# Editing an antibody Fv against a Roadblock/LAMTOR2 domain protein

The starting design is an antibody Fv that sits against a mostly helical surface of a Roadblock/LAMTOR2 domain-containing protein from the Microgenomates group. All structures and binding outcomes here are computer predictions, not measurements.

Target sequence: MDNQPQPNQYQQVLTDLIKKQMVMLGPNVALGQARKVAGLTVSDDGTVSSISGDPQAVLSAVAKQYMALSGAIAQMTLESIIAKYPGIKI

Starting design: VH: EVQLVQSGAEVKKPGSSVKVSCKASGGSFSTDINSWVRQAPGQGLEWMGGIILFFDYINYAQKFQGRVTITADESTSTAYMELSSLRSEDTAVYYCARFPFFVPNNGDNVNSWGQGTLVTVSS VL: NFMLTQPHSVSESPGKTVTISCTRSSGSFDKLSVYWYQQRPGSAPTTVIYRNNKRPSGVPDRFSGSIDSSSNSASLTISGLKTEDEADYYCQSYDSRSFYVVFGGGTKLTVL

Co-folded model of the target and the binder:
Amino acid sequence: MDNQPQPNQYQQVLTDLIKKQMVMLGPNVALGQARKVAGLTVSDDGTVSSISGDPQAVLSAVAKQYMALSGAIAQMTLESIIAKYPGIKI
Amino acid sequence: EVQLVQSGAEVKKPGSSVKVSCKASGGSFSTDINSWVRQAPGQGLEWMGGIILFFDYINYAQKFQGRVTITADESTSTAYMELSSLRSEDTAVYYCARFPFFVPNNGDNVNSWGQGTLVTVSS
Amino acid sequence: NFMLTQPHSVSESPGKTVTISCTRSSGSFDKLSVYWYQQRPGSAPTTVIYRNNKRPSGVPDRFSGSIDSSSNSASLTISGLKTEDEADYYCQSYDSRSFYVVFGGGTKLTVL
């Protein structure tokens, strides 16, 4: 039970991912990719305010958007975030 | 340390199918590229396909498209490769391998190949 | 997709240095995508270089990897050659957007 991720952990993970991508790709491109994902509400500063549905599936979908666009850059970003949030189920 | 243990050798008739399993212990099953690579006698390594559960990605080498099915069961940490319509040229050692997507900083667990499964196709 | 081309064989004397090339047919190597494998007869491959130029734990520092953008090639360099280095060597790369994987044809290293 203590090792299971909670919904707000996924919001923190996705916020961190999106904000890092905003630095690397610029806000318009990074937010544009994130907002294509169903079930995700993200503000102009990159903060995720809500996730509907399976949060692991939402994380996977956002990650896929950035991988398709920037490949190795997105891979390095995801690697750093996964290391920062060891409780997240992936 | 990550270890990959494959199912045992098989002898098959042409036209049949084979399903090889690969059980992983340790590591990051959902985020690694779980790949299948074969090696015919005296030949090089040939990628057949792979699966990454985290991304819901499955990809197959063009040569095997339509004959190979790769699946994975996260709950048992086991990957599977099924090759159908077997021919004598499918006689090979079949390896499972994990190509890390996320690698630990210290370089551990980047060398993850199964022991190989000999599949012999003979009439 | 792309192809990876390696020399069929290379040879060099103990104590010397050998370089095995791996030339990509189209597009550029990704920053993290090149792996090198050593395979001795009768054994499964083992990884000697990952992510272009990094060594797994336990691989001697006489093994090194590099990328040359001008020739669109990756290289495995083995210095201080030992007879135990005699093996087949494969380069491998993947496309990080599609996760399609390509192996080179392999290089037989003979240590004479």
């Amino acid at each position: 039970m203590d090792n299971q991720p909670q919904p707000n952990q996924y919001q923190q993970v996705l916020t961190d991912l999106i904000k890092k991508q905003m630095v690397m790709l610029g806000p318009n491109v990074a937010l544009g990719q994130a907002r294509k994902v169903a079930g995700l509400t993200v503000s102009d500063d990159g903060t995720v305010s809500s996730i509907s549905g399976d949060p692991q599936a939402v994380l996977s979908a956002v990650a896929k958007q950035y991988m398709a666009l920037s490949g190795a850059i997105a891979q390095m970003t995801l690697e750093s975030i996964i290391a920062k949030y060891p409780g997240i189920k992936i | 340390e990550v270890q990959l243990v494959q199912s045992g050798a098989e002898v098959k008739k042409p036209g049949s199918s084979v399903k090889v399993s690969c059980k992983a212990s340790g590591g990051s099953f959902s985020t690694d590229i779980n790949s299948w690579v074969r090696q015919a006698p005296g030949q090089g390594l040939e990628w057949m396909g792979g699966i990454i559960l985290f991304f819901d990605y499955i990809n197959y080498a063009q040569k095997f498209q339509g004959r190979v099915t790769i699946t994975a069961d996260e709950s048992t940490s086991t990957a599977y490769m099924e090759l159908s319509s077997l021919r004598s040229e499918d006689t090979a050692v079949y390896y499972c391998a994990r190509f890390p997507f996320f690698v630990p900083n210290n370089g551990d667990n980047v060398n993850s190949w199964g022991q190989g499964t000999l599949v012999t196709v003979s009439s | 997709n792309f192809m990876l081309t390696q020399p069929h064989s290379v040879s060099e004397s103990p104590g010397k240095t050998v370089t095995i090339s791996c030339t990509r047919s189209s597009g550029s190597f990704d920053k993290l995508s090149v792996y090198w494998y050593q395979q001795r007869p009768g054994s499964a491959p083992t990884t000697v270089i990952y992510r272009n130029n990094k060594r797994p734990s336990g691989v001697p520092d006489r093994f090194s990897g590099s990328i040359d953008s001008s020739s669109n090639s990756a290289s495995l360099t083995i210095s201080g050659l030992k007879t135990e280095d005699e093996a087949d060597y494969y380069c491998q790369s993947y496309d990080s957007r599609s996760f399609y994987v390509v192996f080179g044809g392999g290089t037989k290293l003979t240590v004479l």

H: and L: mark the binder's heavy and light chains, each numbered sequentially; residues without a prefix belong to the target.

H:Phe54 and H:Phe55 of CDR-H2 lie along the target from Ser60 to Met67, while H:Phe101 and H:Phe102 of CDR-H3 extend the contact toward Leu78, Ile82 and Ile90. L:Arg51 forms a salt bridge with Glu79, and L:Tyr94 hydrogen-bonds to Gln75. Each design is made from the best one so far, the incumbent, and compared with it.

1. H:Phe55 rests against Ala63, Lys64, Met67 and Leu78, and the backbone of H:Val103 hydrogen-bonds to Glu79. Where does a design with H:Phe55Asp and H:Val103His land relative to the incumbent? Far below it in predicted binding, with no reliable pose. A carboxylate probably suits this largely nonpolar patch poorly, though either edit could contribute.

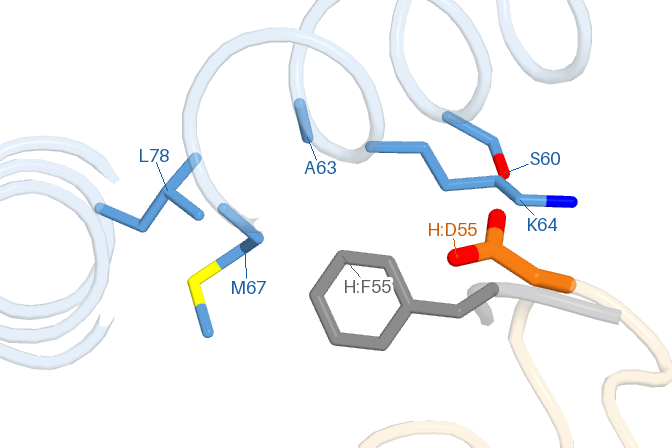
H:Phe55Asp overlaid on the incumbent's pose near Ala63, Lys64, Met67 and Leu78, with the old side chain gray, the new one orange and target residues blue. Here and below, any dashes link polar atoms that lie close in one sampled model; only those that persist from model to model count as bonds in the text.

2. L:Leu32, in CDR-L1, touches Ala72, Gln75 and Met76. Does L:Leu32Asn render the binder more or less effective? Far less effective, the prediction says, and its placement becomes uncertain. Asparagine is close to leucine in size, so the likely problem is a polar amide against alanine and methionine.

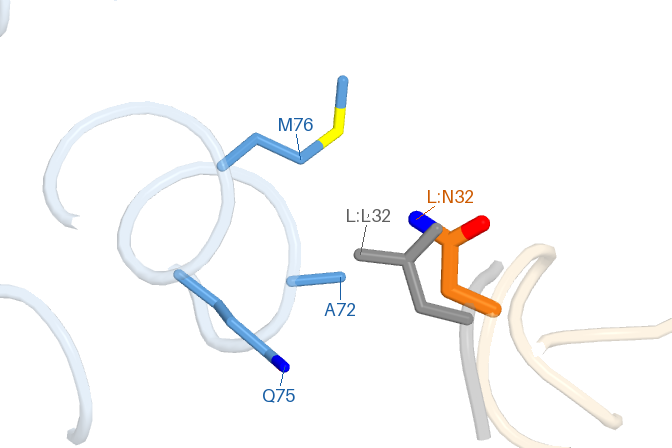
L:Leu32Asn overlaid on the incumbent's pose beside Ala72, Gln75 and Met76.

3. H:Phe54 contacts Ser60, Ala63 and Ile90, and its backbone hydrogen-bonds to Ser60. Does H:Phe54Ile improve binding, or is it a liability? It is a severe predicted liability, leaving no dependable pose. Isoleucine is also hydrophobic, which suggests that the site needs the reach or flat face of the phenyl ring.

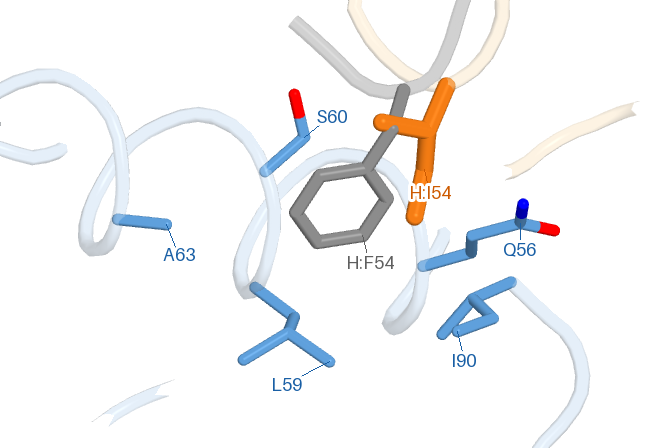
H:Phe54Ile overlaid on the incumbent's pose near Ser60, Ala63 and Ile90.

4. H:Tyr57 in CDR-H2 leans on Lys64, while H:Pro104 in CDR-H3 has no consistent target contact. Are H:Tyr57Thr and H:Pro104Arg worth making? Probably, yes: a large gain in binding is predicted, and this design becomes the incumbent. The threonine hydrogen-bonds to Lys64 and the arginine grazes Ile82 and Ile90, while L:Arg97 loses a hydrogen bond to the Leu69 backbone. The new bond may help, as may freeing the loop from proline, but their effects cannot be separated.

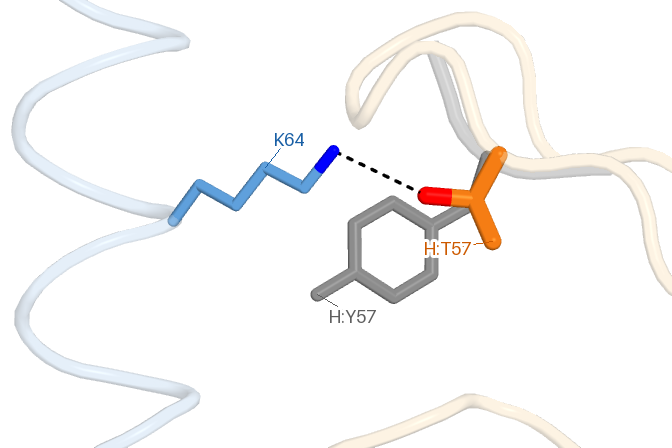
H:Tyr57Thr beside Lys64.

5. H:Val103 meets Glu79 through a backbone hydrogen bond. If we swap in H:Val103Asn, does the binder hold the target any differently? Yes, it is predicted to hold on better, and the edit is kept. The same backbone bond remains, so the contacts do not explain the gain. A polar amide may simply be more comfortable near the charged glutamate.

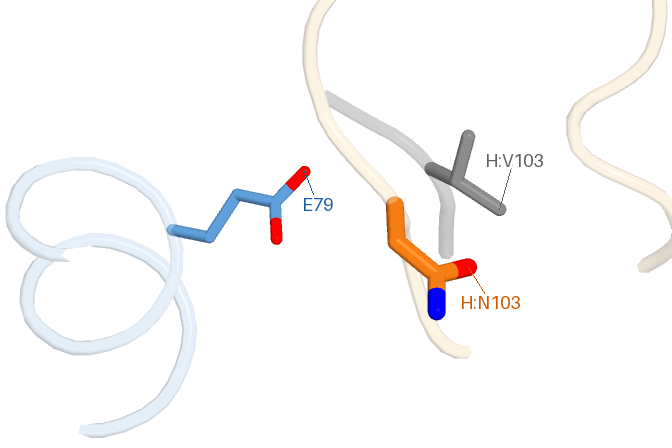
H:Val103Asn beside Glu79.

6. H:Arg104 now lies against Ile82 and hydrogen-bonds to the Ile90 backbone, while L:Leu32 still touches Ala72, Gln75 and Met76. Should a colleague expect poorer or stronger binding from H:Arg104Val with L:Leu32Gln? Poorer, according to the prediction. The valine contacts Glu79 and Ile82, and H:Phe55 picks up Leu78 again, but the bond to Ile90 disappears and the glutamine finds no stable partner. Either loss could outweigh the added packing.

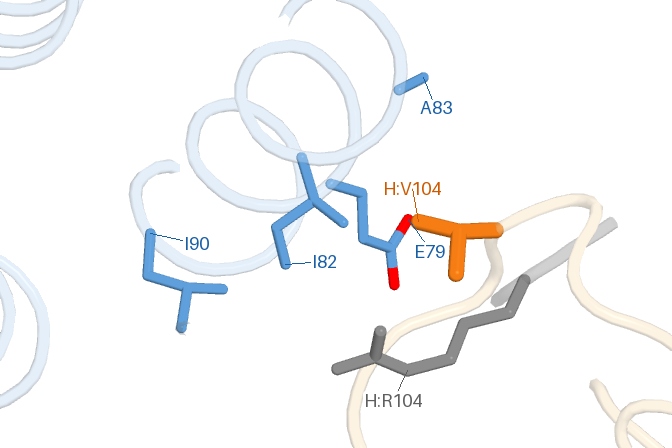
H:Arg104Val near Glu79, Ile82, Ala83 and Ile90.

7. L:Ser96 in CDR-L3 sits against Gly71, and H:Arg104 engages Ile82 and Ile90. Where do H:Arg104Tyr and L:Ser96Gly put the design relative to the incumbent? Far below it in computed binding, without a trustworthy pose. Tyrosine may fail to replace arginine's hydrogen bond, and glycine may loosen CDR-L3; neither edit is tested alone.

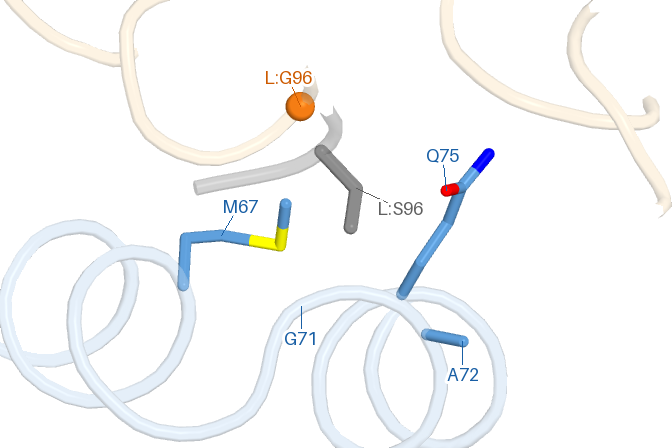
L:Ser96Gly near Met67, Gly71, Ala72 and Gln75.

8. H:Thr31 in CDR-H1 rests on Ile90, and L:Arg97 on Ala68. Do H:Thr31Ser and L:Arg97Ser render the binder more or less effective? More effective, by prediction, and both edits carry forward. H:Ser31 only brushes Ile90, while L:Ser97 keeps the Ala68 contact. Smaller side chains may fit these edges of the site more easily, although no new contact accounts for the gain.

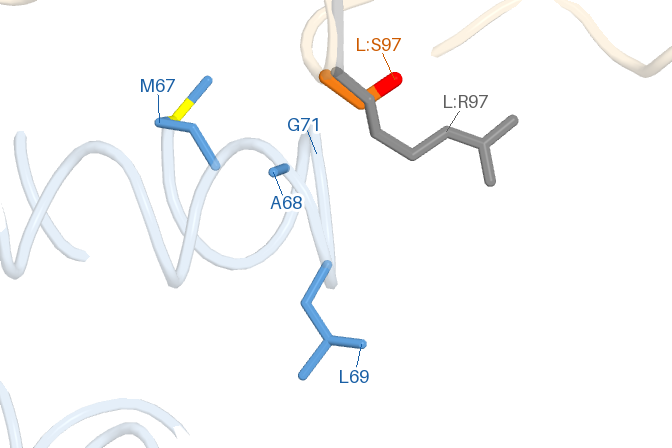
L:Arg97Ser near Met67, Ala68, Leu69 and Gly71.

9. The backbone of H:Asn103 bonds to Glu79. Does the reversal H:Asn103Val improve binding now, or is it a liability? It is a predicted liability, so asparagine stays. The backbone bond persists, H:Ser28 gains a hydrogen bond to the Ile90 backbone, and H:Ser31 settles against Ile90. These contacts do not explain the decline, but the preference agrees with design 5.

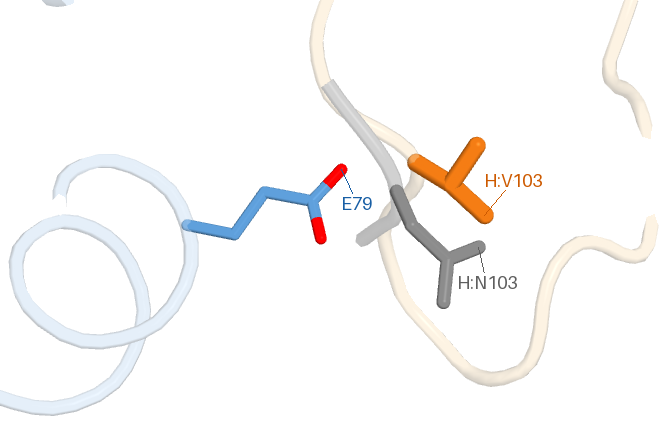
H:Asn103Val beside Glu79.

10. H:Phe54 covers Ser60, Ala63 and Ile90, and L:Phe99 in CDR-L3 lies on Met67. Are H:Phe54Gln and L:Phe99Gln worth making? Probably not; binding is predicted to fall steeply, and no clear pose emerges. Flexible amides are likely poor substitutes for rings on these nonpolar side chains, though the share due to L:Phe99Gln is unknown.

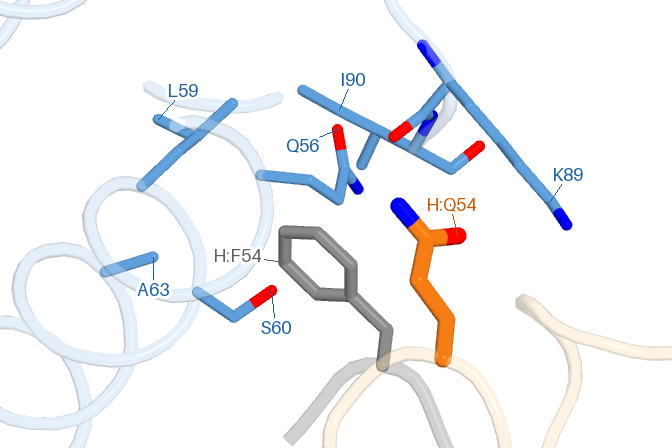
H:Phe54Gln overlaid on the incumbent's pose near Ser60, Ala63 and Ile90.

11. L:Ser96 touches Gly71 and now hydrogen-bonds to Gln75, while L:Ser97 touches Ala68. If we swap in L:Ser96Leu and L:Ser97Lys, does the hold on the target change? Not really; predicted binding is about the same, and the incumbent stays. The leucine contacts Gly71, Ala72 and Gln75 but lacks serine's hydrogen bond. The lysine reaches Ala68 and Ser70 and bonds to the Leu69 backbone. Gains and losses may roughly cancel.

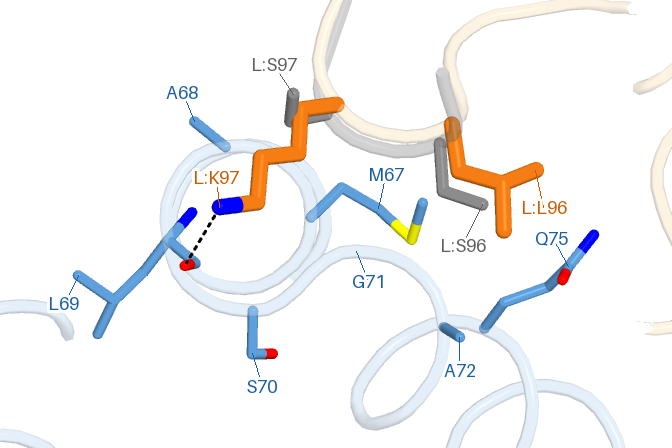
L:Ser96Leu and L:Ser97Lys beside Gln75 and the stretch from Met67 to Ala72.

12. H:Phe101 lies against Met67 and Gln75, with a backbone hydrogen bond to the latter, and H:Phe54 meets Ser60, Ala63 and Ile90. Should a colleague expect poorer or stronger binding from H:Phe54His with H:Phe101Thr? Much poorer binding is predicted, with the pose left uncertain. Histidine keeps a ring but is smaller and more polar, and threonine probably cannot cover Met67. Either change could be responsible.

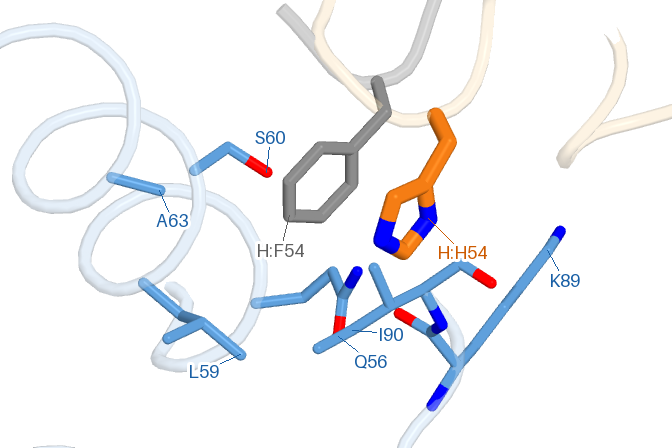
H:Phe54His overlaid on the incumbent's pose near Ser60, Ala63 and Ile90.

13. H:Ser31 makes only glancing contact with Ile90. Where does H:Ser31Thr land relative to the incumbent? Below it in predicted binding. Threonine's extra methyl group restores packing against Ile90, so lost contact cannot explain the result. This single reversal does show that the predictions favor serine here in its own right, which design 8 leaves open.

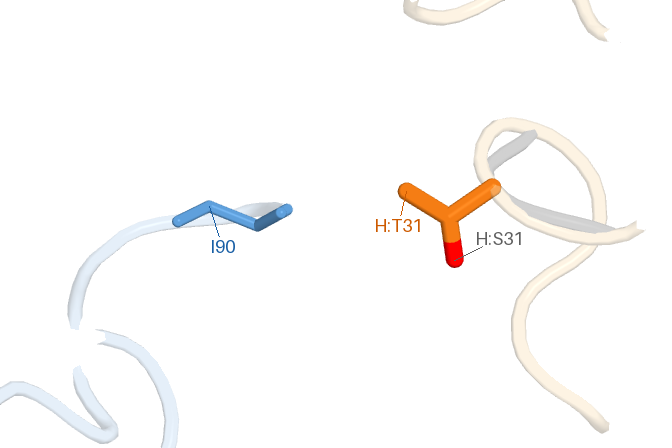
H:Ser31Thr beside Ile90.

14. Together, H:Phe54 and H:Phe55 cover Ser60, Ala63, Lys64, Met67, Leu78 and Ile90. Do H:Phe54Leu and H:Phe55Leu render the binder more or less effective? Far less effective in the prediction, which gives no reliable placement. As with isoleucine in design 3, hydrophobicity alone seems insufficient, perhaps because branched side chains cannot fill the space the rings occupy.

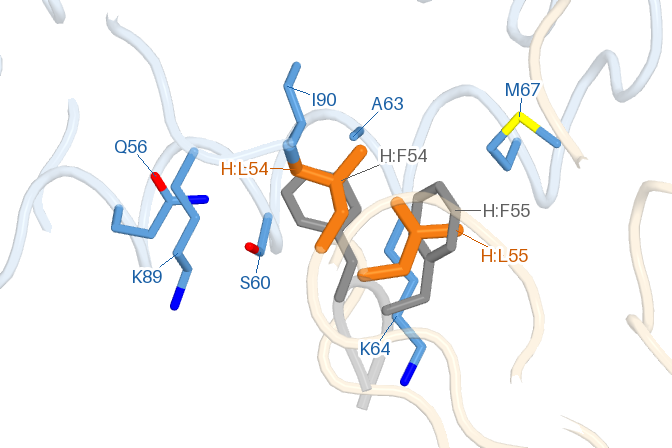
H:Phe54Leu and H:Phe55Leu near Ser60, Ala63, Lys64, Met67 and Ile90.

15. H:Phe102 nestles among Gln75, Leu78, Glu79, Ile82 and Ile90, while L:Asp30 in CDR-L1 skims Ala72. Does pairing H:Phe102Asn with L:Asp30Glu improve binding, or is it a liability? It is a large predicted liability, with no convincing pose. Removing a ring from leucine and isoleucine neighbors is the likelier cause, although the conservative light-chain edit cannot be cleared.

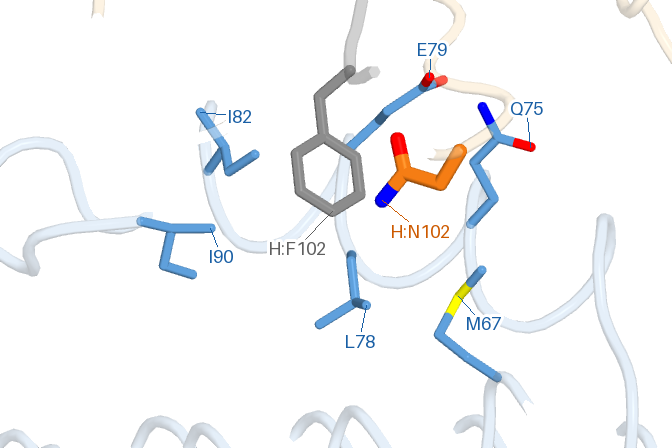
H:Phe102Asn overlaid on the incumbent's pose near Gln75, Leu78, Glu79, Ile82 and Ile90.

16. H:Phe54 sits on Ser60, Ala63 and Ile90, and H:Asn103 bonds through its backbone to Glu79. Are H:Phe54Gln and H:Asn103Lys worth making? Probably not; a sharp fall in binding is expected, and the binder cannot be placed with confidence. Lysine could in principle complement Glu79, but any benefit is probably swamped by the loss of the phenyl ring.

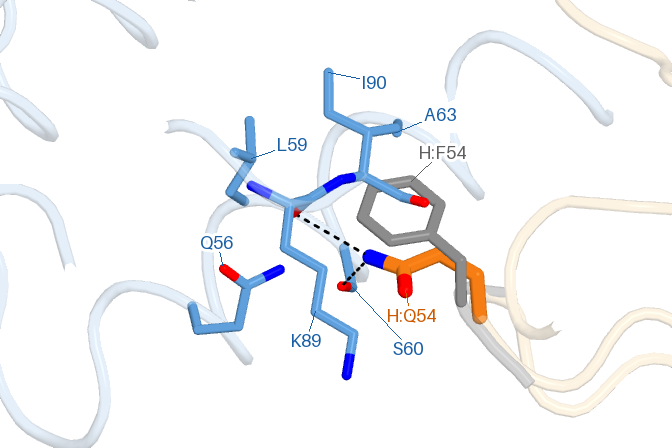
H:Phe54Gln near Gln56, Leu59, Ser60, Ala63, Lys89 and Ile90.

The best overall is design 8, which carries H:Thr31Ser, H:Tyr57Thr, H:Val103Asn, H:Pro104Arg and L:Arg97Ser. It is predicted to bind far better than the start, and its interface is modelled with confidence.

Final design: VH: EVQLVQSGAEVKKPGSSVKVSCKASGGSFSSDINSWVRQAPGQGLEWMGGIILFFDTINYAQKFQGRVTITADESTSTAYMELSSLRSEDTAVYYCARFPFFNRNNGDNVNSWGQGTLVTVSS VL: NFMLTQPHSVSESPGKTVTISCTRSSGSFDKLSVYWYQQRPGSAPTTVIYRNNKRPSGVPDRFSGSIDSSSNSASLTISGLKTEDEADYYCQSYDSSSFYVVFGGGTKLTVL

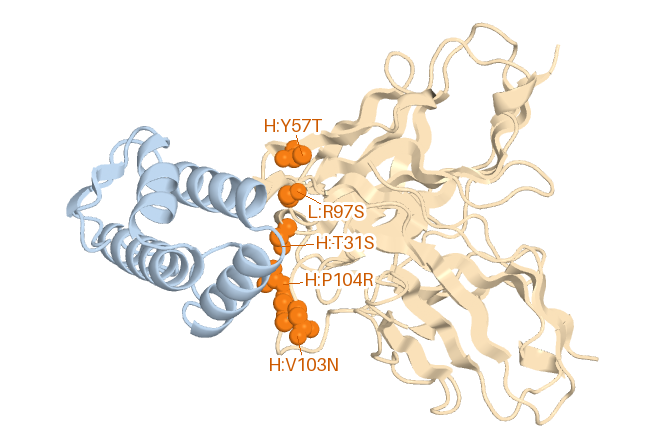
The final complex, with the target pale blue, the binder pale orange and side chains that differ from the start as orange spheres.

Against this target, the predictions favor an aromatic core: H:Phe54, H:Phe55, H:Phe101, H:Phe102 and L:Phe99 over Ala63, Met67, Leu78, Ile82 and Ile90. The case is firmest for H:Phe54, since the others are changed only in paired edits. Polar contacts surround this core. The binder's backbone bonds to Ser60, Lys64, Gln75 and Glu79, L:Tyr94 and L:Ser96 bond to Gln75, and salt bridges join L:Arg51 to Glu79 and the framework residue H:Glu74 to Lys89.

At the edges, the predictions prefer serine to threonine at H:31 and asparagine to valine at H:103, and they favor H:Thr57 with H:Arg104 as a pair. L:96 and L:97 accept either two serines or leucine with lysine. The predictions argue against aliphatic or polar replacements for the core rings, against an amide in place of L:Leu32, and against choosing an edit merely because it adds contacts.